The target is a two-component LuxR family transcriptional regulator from Sphingobacterium, possibly a single domain of it.

Target sequence: MTLEDNSNDKICIAFADDSTITQLLLKTLIAKDQRFHLILEADHGEMLLEKLRTAEKLPAVCILDLYMQPMNGIDTAYAIRKQYPEILLFGYSTSTEPKDIKNMLRAGVVAVSDKNAVNVSELLEKIYDYLSIPK

Starting 94-residue minibinder: SGDRVNPRALQLFARLLIALMRGNPDRARRLKDEIAGAGDEDFARDSQQLAVIFVENPLSKEEFRLAVRALRRRRRYLGPDWPELLEALRAARN

Predicted starting complex, target first:
Amino acid sequence: MTLEDNSNDKICIAFADDSTITQLLLKTLIAKDQRFHLILEADHGEMLLEKLRTAEKLPAVCILDLYMQPMNGIDTAYAIRKQYPEILLFGYSTSTEPKDIKNMLRAGVVAVSDKNAVNVSELLEKIYDYLSIPK
Amino acid sequence: SGDRVNPRALQLFARLLIALMRGNPDRARRLKDEIAGAGDEDFARDSQQLAVIFVENPLSKEEFRLAVRALRRRRRYLGPDWPELLEALRAARN
């Protein structure tokens, strides 16, 4: 059983990103990756939080863009950490400003990847390595 | 978000979508190869990743719609490739 046996063994993942190109990459590459199951997608933080509130199953991981309107990635991270502390948060942003990265990490994001240096396949590898390395 | 934009990578990606809509797999393969060699701008890497996916797999109707929408948001960088994409879309509806 390979293609249809996917639900309980896969890492449930969600994202919030307001870039249509990034959304297309995330949706397409996660769907083609047997290790992950995309369960929630949002254009910004408020939409992601609403979907988390009504979700039957919570994601193990959320990928957060920094620059989103009306609710940015920093505020989203704080809200998720407060309400869903078990969800791991990864940043995926065009910003290289040290203050932005510091604020994301302070909000509880475990790592921030630069969209200009790390493509989506590499991001998924980083997330997988973080979550699934045996002791 | 304030993403850095590589206009050449966007133009090649638009041409790739046009070739796919017109059923020209040889041109699509050549455009994939050109995208792979388009330089080391960070957006070029994302465009290459999309190009590989789209050449090697049939696009769903939704994936085409999202790709066109993404290019529409950046159409000022596409020059004549934008009206050609629109023409290809119109021809595909017939």
């Amino acid at each position: 059983m390979t293609l249809e046996d996917n639900s309980n063994d896969k890492i449930c993942i969600a994202f919030a990103d307001d870039s249509t190109i990034t959304q297309l990459l995330l949706k397409t590459l996660i769907a083609k990756d047997q290790r992950f199951h995309l369960i929630l997608e949002a254009d910004h933080g408020e939409m992601l939080l609403e979907k988390l509130r009504t979700a039957e199953k919570l994601p193990a991981v959320c990928i957060l863009d920094l620059y989103m309107q009306p609710m940015n990635g920093i505020d989203t991270a704080y809200a998720i950490r407060k309400q869903y502390p078990e969800i791991l948060l990864f940043g995926y942003s065009t910003s290289t400003e040290p203050k932005d990265i510091k604020n994301m990490l302070r909000a509880g994001v475990v790592a921030v990847s630069d969209k200009n240096a790390v493509n989506v396949s590499e991001l998924l590898e980083k997330i997988y390595d973080y979550l699934s390395i045996p002791k | 978000s304030g993403d850095r934009v590589n206009p050449r990578a966007l133009q090649l990606f638009a041409r790739l979508l046009i070739a796919l809509m017109r059923g020209n797999p040889d041109r699509a393969r050549r455009l994939k190869d050109e995208i792979a060699g388009a330089g080391d701008e960070d957006f070029a890497r994302d465009s290459q990743q999309l190009a590989v996916i789209f050449v090697e797999n049939p696009l769903s109707k939704e994936e085409f719609r999202l790709a066109v929408r993404a290019l529409r948001r950046r159409r000022r960088y596409l020059g004549p490739d934008w009206p050609e994409l629109l023409e290809a879309l119109r021809a595909a509806r017939n």

The site includes a helical stretch of the target from Thr20 to Lys32 and a neighbouring segment from Lys115 to Ser121, mostly loop. The binder faces it mainly with helices 3 and 4. All structures and binding outcomes here are computational predictions, not observations. Each trial alters the best design so far, called the template.

## Trial 1: D3E, D42P, R74H

The D3E, D42P, R74H variant is predicted to bind far more strongly than the starting design. In helix 3, Asp42 only grazes target Asn116, whereas Pro42 rests against target Thr94, Lys115 and Asn116. In a binder loop, His74 gains a hydrogen bond to target Thr20, while position 3 has no stable contact before or after. These gains may outweigh the lost salt bridge between binder Arg45 and target Glu122, though no single change can be credited. All three enter the template.

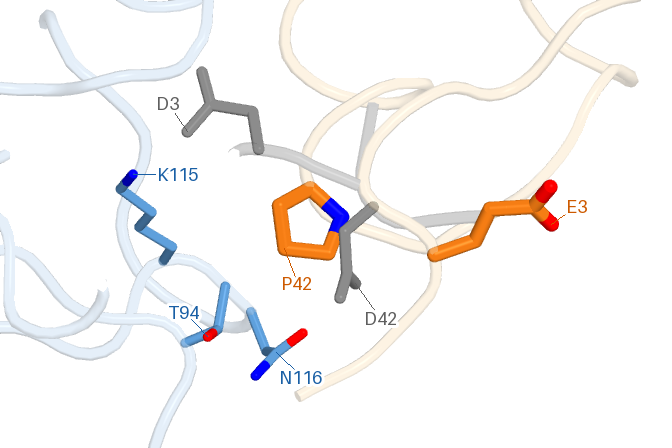
D3E and D42P near target Thr94, Lys115 and Asn116, with the old binder overlaid on the new pose, old side chains gray, new ones orange and target residues blue. These views use one predicted model apiece and draw its polar contacts as dashes; the description keeps to bonds found in a majority of the models.

## Trial 2: F13Y, D46Y, A70I

The F13Y, D46Y, A70I variant is expected to bind far worse. In the template, Phe13 meets target Leu24, Asp46 hydrogen-bonds to target Thr22, and Ala70 sits near target Thr20. Larger side chains may crowd this face, but the variant cannot be placed reliably, so its contacts offer no explanation. The template stays.

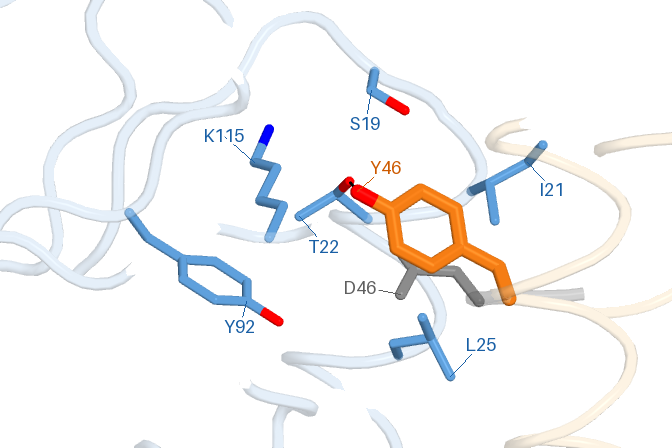
D46Y among target Ser19, Ile21, Thr22, Leu25, Tyr92 and Lys115.

## Trial 3: R45V, D46V, L71I

For R45V, D46V and L71I, the prediction is weakened binding. Val46 touches target Ile21 and Leu25 but cannot make aspartate's hydrogen bond to target Thr22, a plausible cost. Binder positions 45 and 71 lose their faint contacts, and binder Gln49 loses its hydrogen bond to target Ser121. None of the changes is kept.

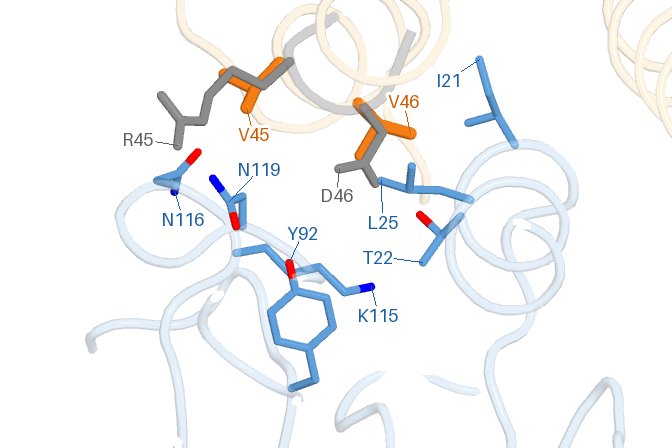
D46V and R45V with nearby target residues, including Ile21, Thr22, Leu25 and Asn116.

## Trial 4: R73P

Assessed against the template, R73P is modelled to bind far more strongly. In the loop after helix 4, Arg73 hydrogen-bonds to target Thr20 and the backbone of target Asp18, while Pro73 merely brushes Thr20. However, binder Ala70 now settles against Thr20 and hydrogen-bonds to it through the backbone. Proline restricts backbone motion and may hold the end of the helix in a useful position. R73P joins the template.

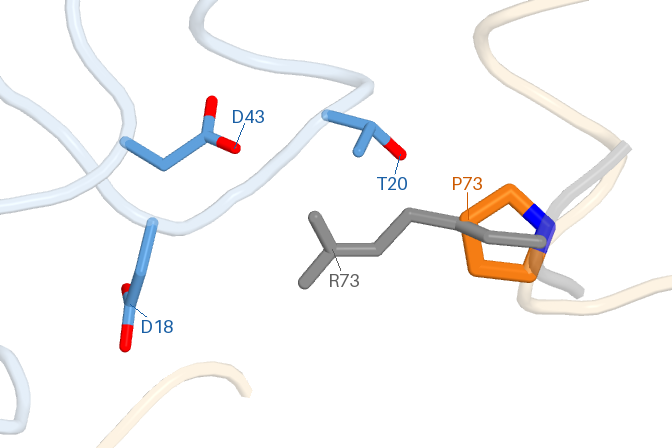
R73P beside target Asp18, Thr20 and Asp43.

## Trial 5: L66F, V68I

The L66F, V68I variant binds far worse in the prediction. Leu66 in helix 4 lies against target Lys27, a contact that Phe66 fails to keep, and binder Glu63 loses its salt bridge to target Lys32. Position 68 has no lasting target contact in either form. A poorly fitting aromatic ring is therefore the likelier cause, although it is not tested alone. Both changes are dropped.

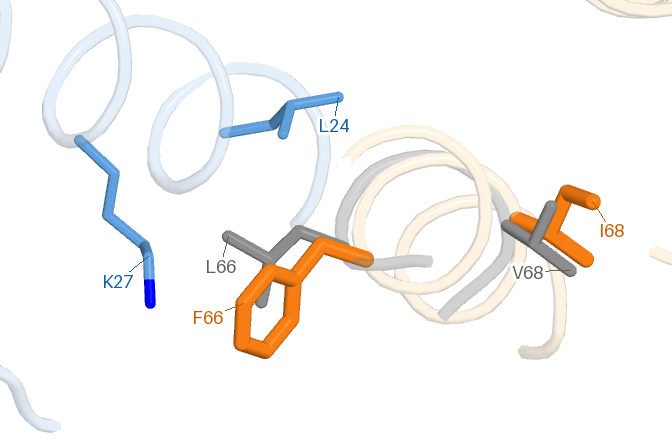
L66F and V68I with target Leu24 and Lys27.

## Trial 6: R45Q

With R45Q, computed binding is about unchanged. Arg45 only skims the target loop from Lys115 to Asn119, and Gln45 makes no persistent contact. This suggests that the arginine and its charge contribute little here. The template keeps Arg45.

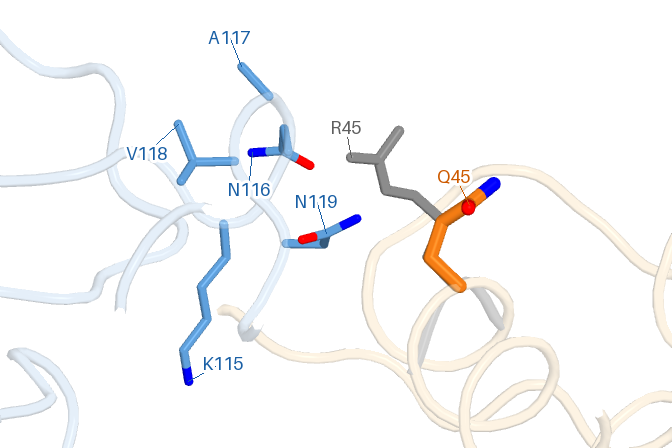
R45Q beside the target loop from Lys115 to Asn119.

## Trial 7: P42Q, L50I, I53N

The P42Q, L50I, I53N variant is predicted to bind far less strongly than the template. The binder adopts a different pose, in which Gln42 loses proline's contacts with target Lys115 and Asn116, and position 50 moves from target Leu24 and Leu25 to Ile21. Ile53 spans target Thr28, Leu29 and Lys32, whereas polar Asn53 retains only Leu29 of these and hydrogen-bonds to the backbone of target Val120. Its new contacts apparently cannot replace the original nonpolar fit of helix 3. The template stands.

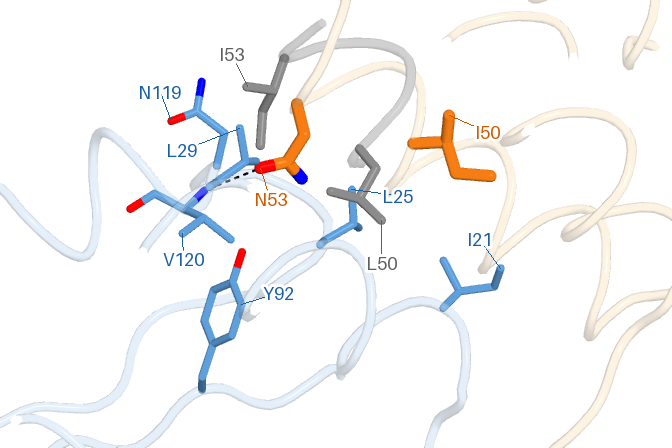
I53N and L50I near target Ile21, Leu25, Leu29, Asn119 and Val120, with the old binder overlaid on the new pose.

## Trial 8: R45K, S47I

The R45K, S47I variant is expected to bind better. Lys45 keeps the positive charge and replaces arginine's glancing contacts with a hydrogen bond to the backbone of target Asn116. Ile47, like serine, only brushes target Ile21. The new bond is the most visible explanation, but a contribution from isoleucine cannot be excluded. Both changes are carried forward.

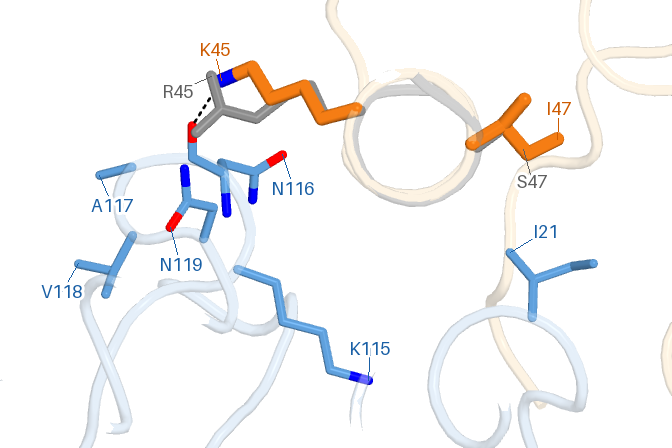
R45K and S47I with target Ile21 and the loop from Lys115 to Asn119.

## Trial 9: D46I, L50M

For D46I with L50M, the computed result is weaker binding. Ile46 contacts target Ile21, Thr22 and Leu25 but, like valine earlier, gives up the Thr22 hydrogen bond. Met50 keeps leucine's partners, target Leu24 and Leu25, while binder Phe13, Ile53 and Leu66 each lose some packing. Nonpolar contact at position 46 seems a poor exchange for the polar bond, though methionine may share the blame. Neither change is kept.

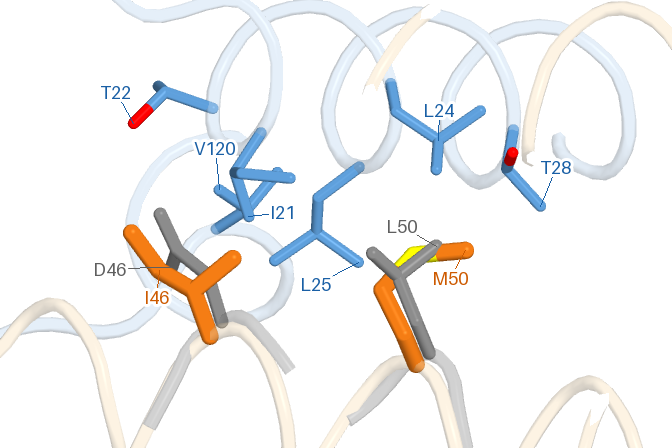
D46I and L50M among target Ile21, Thr22, Leu24, Leu25, Thr28 and Val120.

## Trial 10: F43Y, A70W

Compared with the template, the F43Y, A70W variant is modelled to bind far less strongly. Tyr43 preserves phenylalanine's contact with target Ile21. Trp70 reaches that residue too, in addition to alanine's partners, target Thr20 and Leu24. Elsewhere, binder Pro42 loses target Lys115 and binder Lys45 loses its hydrogen bond, so the bulky ring may disturb how the binder sits. The template stays.

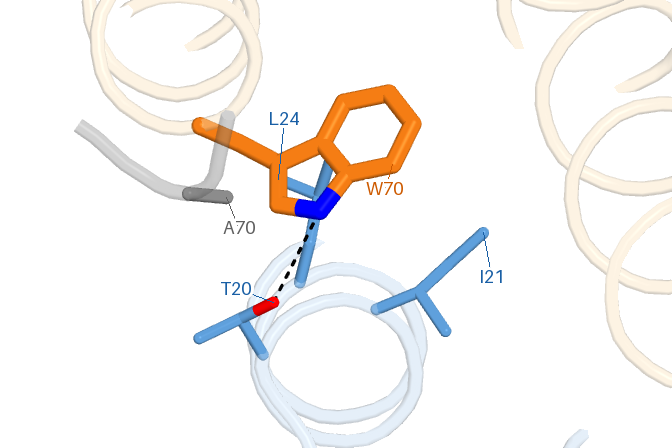
A70W beside target Thr20, Ile21 and Leu24.

## Trial 11: A70M

The A70M variant binds far worse, according to the prediction. Met70 retains alanine's backbone hydrogen bond and packing, and also reaches target Lys27, so the contacts do not explain the loss. Because this change is made alone, it does show that position 70 is sensitive, perhaps because helix 4 approaches too closely to accommodate a long side chain. Ala70 remains.

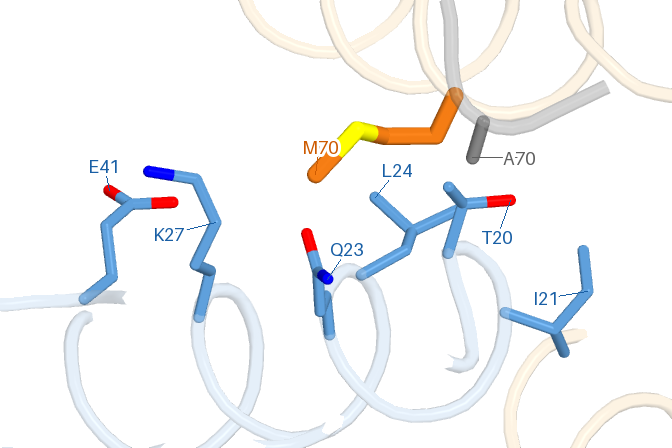
A70M with nearby target residues, including Thr20, Ile21, Leu24 and Lys27.

## Trial 12: P42E, Q49Y, I53S

With P42E, Q49Y and I53S, predicted binding is greatly weakened. The pose shifts, and Glu42 hydrogen-bonds to target Asn119 but lies near target Glu122, where like charges may repel. Tyr49 loses glutamine's hydrogen bond to target Ser121, and small Ser53 keeps only target Lys32 among isoleucine's partners. Any of these could loosen helix 3, and all are discarded.

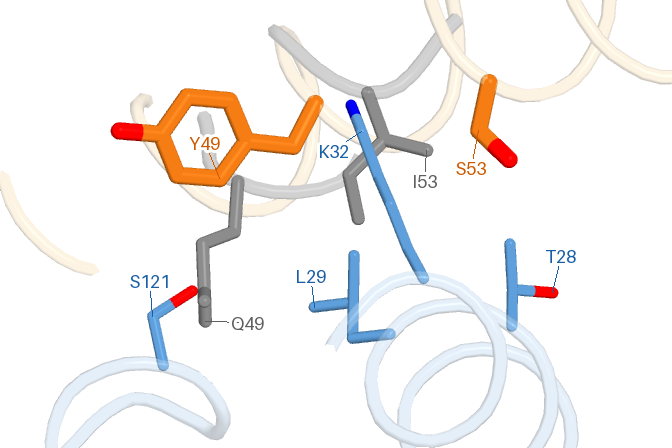
Q49Y and I53S near target Thr28, Leu29, Lys32 and Ser121, with the old binder overlaid on the new pose.

## Trial 13: F43Q, A67K, A70S

The F43Q, A67K, A70S variant is computed to bind far less strongly than the template. Gln43 still meets target Ile21, Lys67 lies more fully against target Leu24 than alanine does, and Ser70 preserves the existing contacts. Each change, however, brings a polar group to nonpolar surface, where shedding water may be costly. Binder Lys45 and Asp46 also lose their hydrogen bonds. The template is retained.

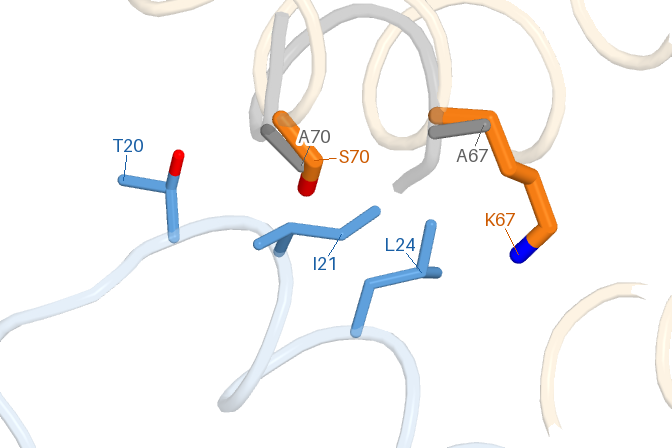
A70S and A67K beside target Thr20, Ile21 and Leu24.

## Trial 14: F43E, K45N, A70F

The F43E, K45N, A70F variant is expected to bind far worse. No dependable pose emerges, so only the old contacts offer clues. The changes put a charge where Phe43 meets target Ile21, shorten the side chain that reaches target Asn116, and add bulk beside target Thr20 and Leu24. None is carried forward.

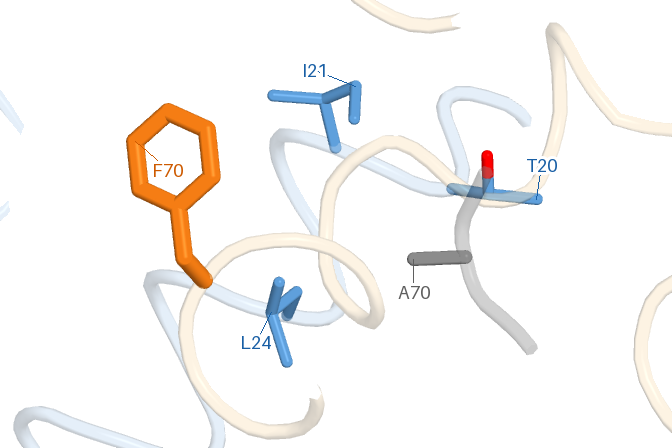
A70F near target Thr20, Ile21 and Leu24, with the variant overlaid on the template's pose.

## Trial 15: F43M, K45H, L50A

For F43M, K45H and L50A, the prediction is much weaker binding. Met43 loses hold of target Ile21, His45 touches target Asn116 without lysine's hydrogen bond, and Ala50 reaches target Leu25 but no longer Leu24. Thinner coverage of the hydrophobic patch and the missing bond may both matter. The template stays.

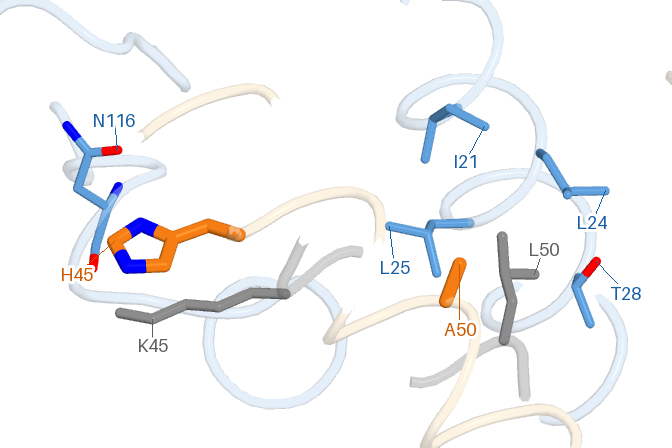
L50A and K45H with target Ile21, Leu24, Leu25, Thr28 and Asn116.

## Trial 16: Q49F

The Q49F variant is predicted to bind about as strongly as the template. Phe49 gives up the hydrogen bond to target Ser121 but packs against that residue and target Leu29, while keeping target Leu25 and Asn119. The added packing may offset the lost bond. The template keeps Gln49.

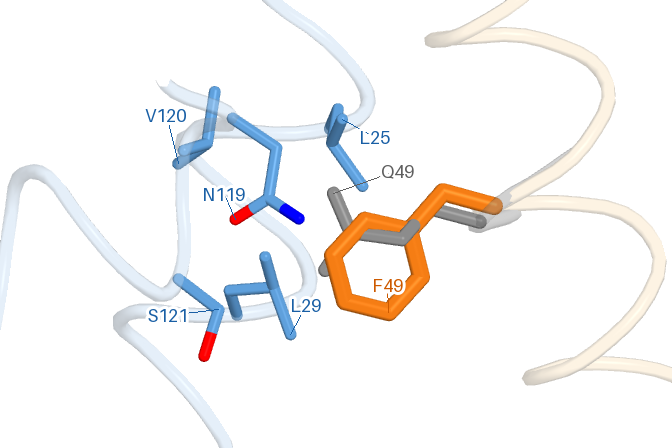
Q49F among target Leu25, Leu29, Asn119, Val120 and Ser121.

## What this target wants

The best design is the trial 8 variant, carrying D3E, D42P, R45K, S47I, R73P and R74H. It is predicted to bind far better than the start, with a confidently modelled interface.

Final sequence: SGERVNPRALQLFARLLIALMRGNPDRARRLKDEIAGAGDEPFAKDIQQLAVIFVENPLSKEEFRLAVRALRPHRRYLGPDWPELLEALRAARN

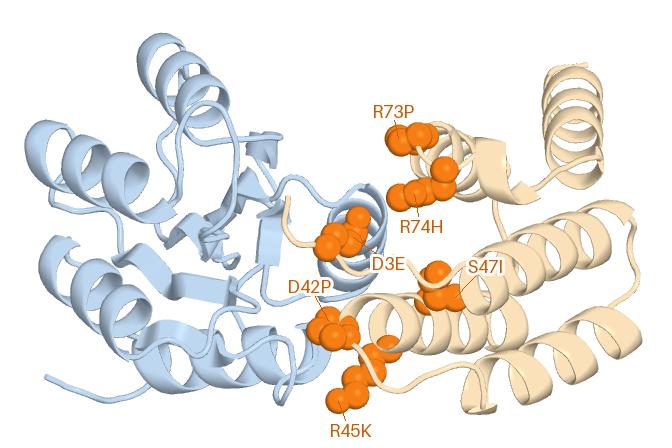
The final complex, with the target pale blue, the binder pale orange and side chains that differ from the start as orange spheres.

The predictions favor a hydrophobic binder face over the target helix: Phe43 on Ile21, Phe13 on Leu24, Leu50 on Leu24 and Leu25, Ile53 around Leu29, and Leu66 along Lys27. Around it they favor polar partners, with binder Asp46 bonding to Thr22, Lys45 to the Asn116 backbone and Glu63 to Lys32. Binder position 49 accepts glutamine or phenylalanine. Proline suits position 73 and appears to suit position 42, while position 70 does best as a small alanine.

The predictions argue against bulk at position 70 and, less certainly because those changes come in groups, against nonpolar residues at 46, polar ones at 43 or 53, replacing Leu50, and an aromatic ring at 66. Extra contacts alone do not ensure better predicted binding, which seems to depend on helices 3 and 4 both fitting closely against the target.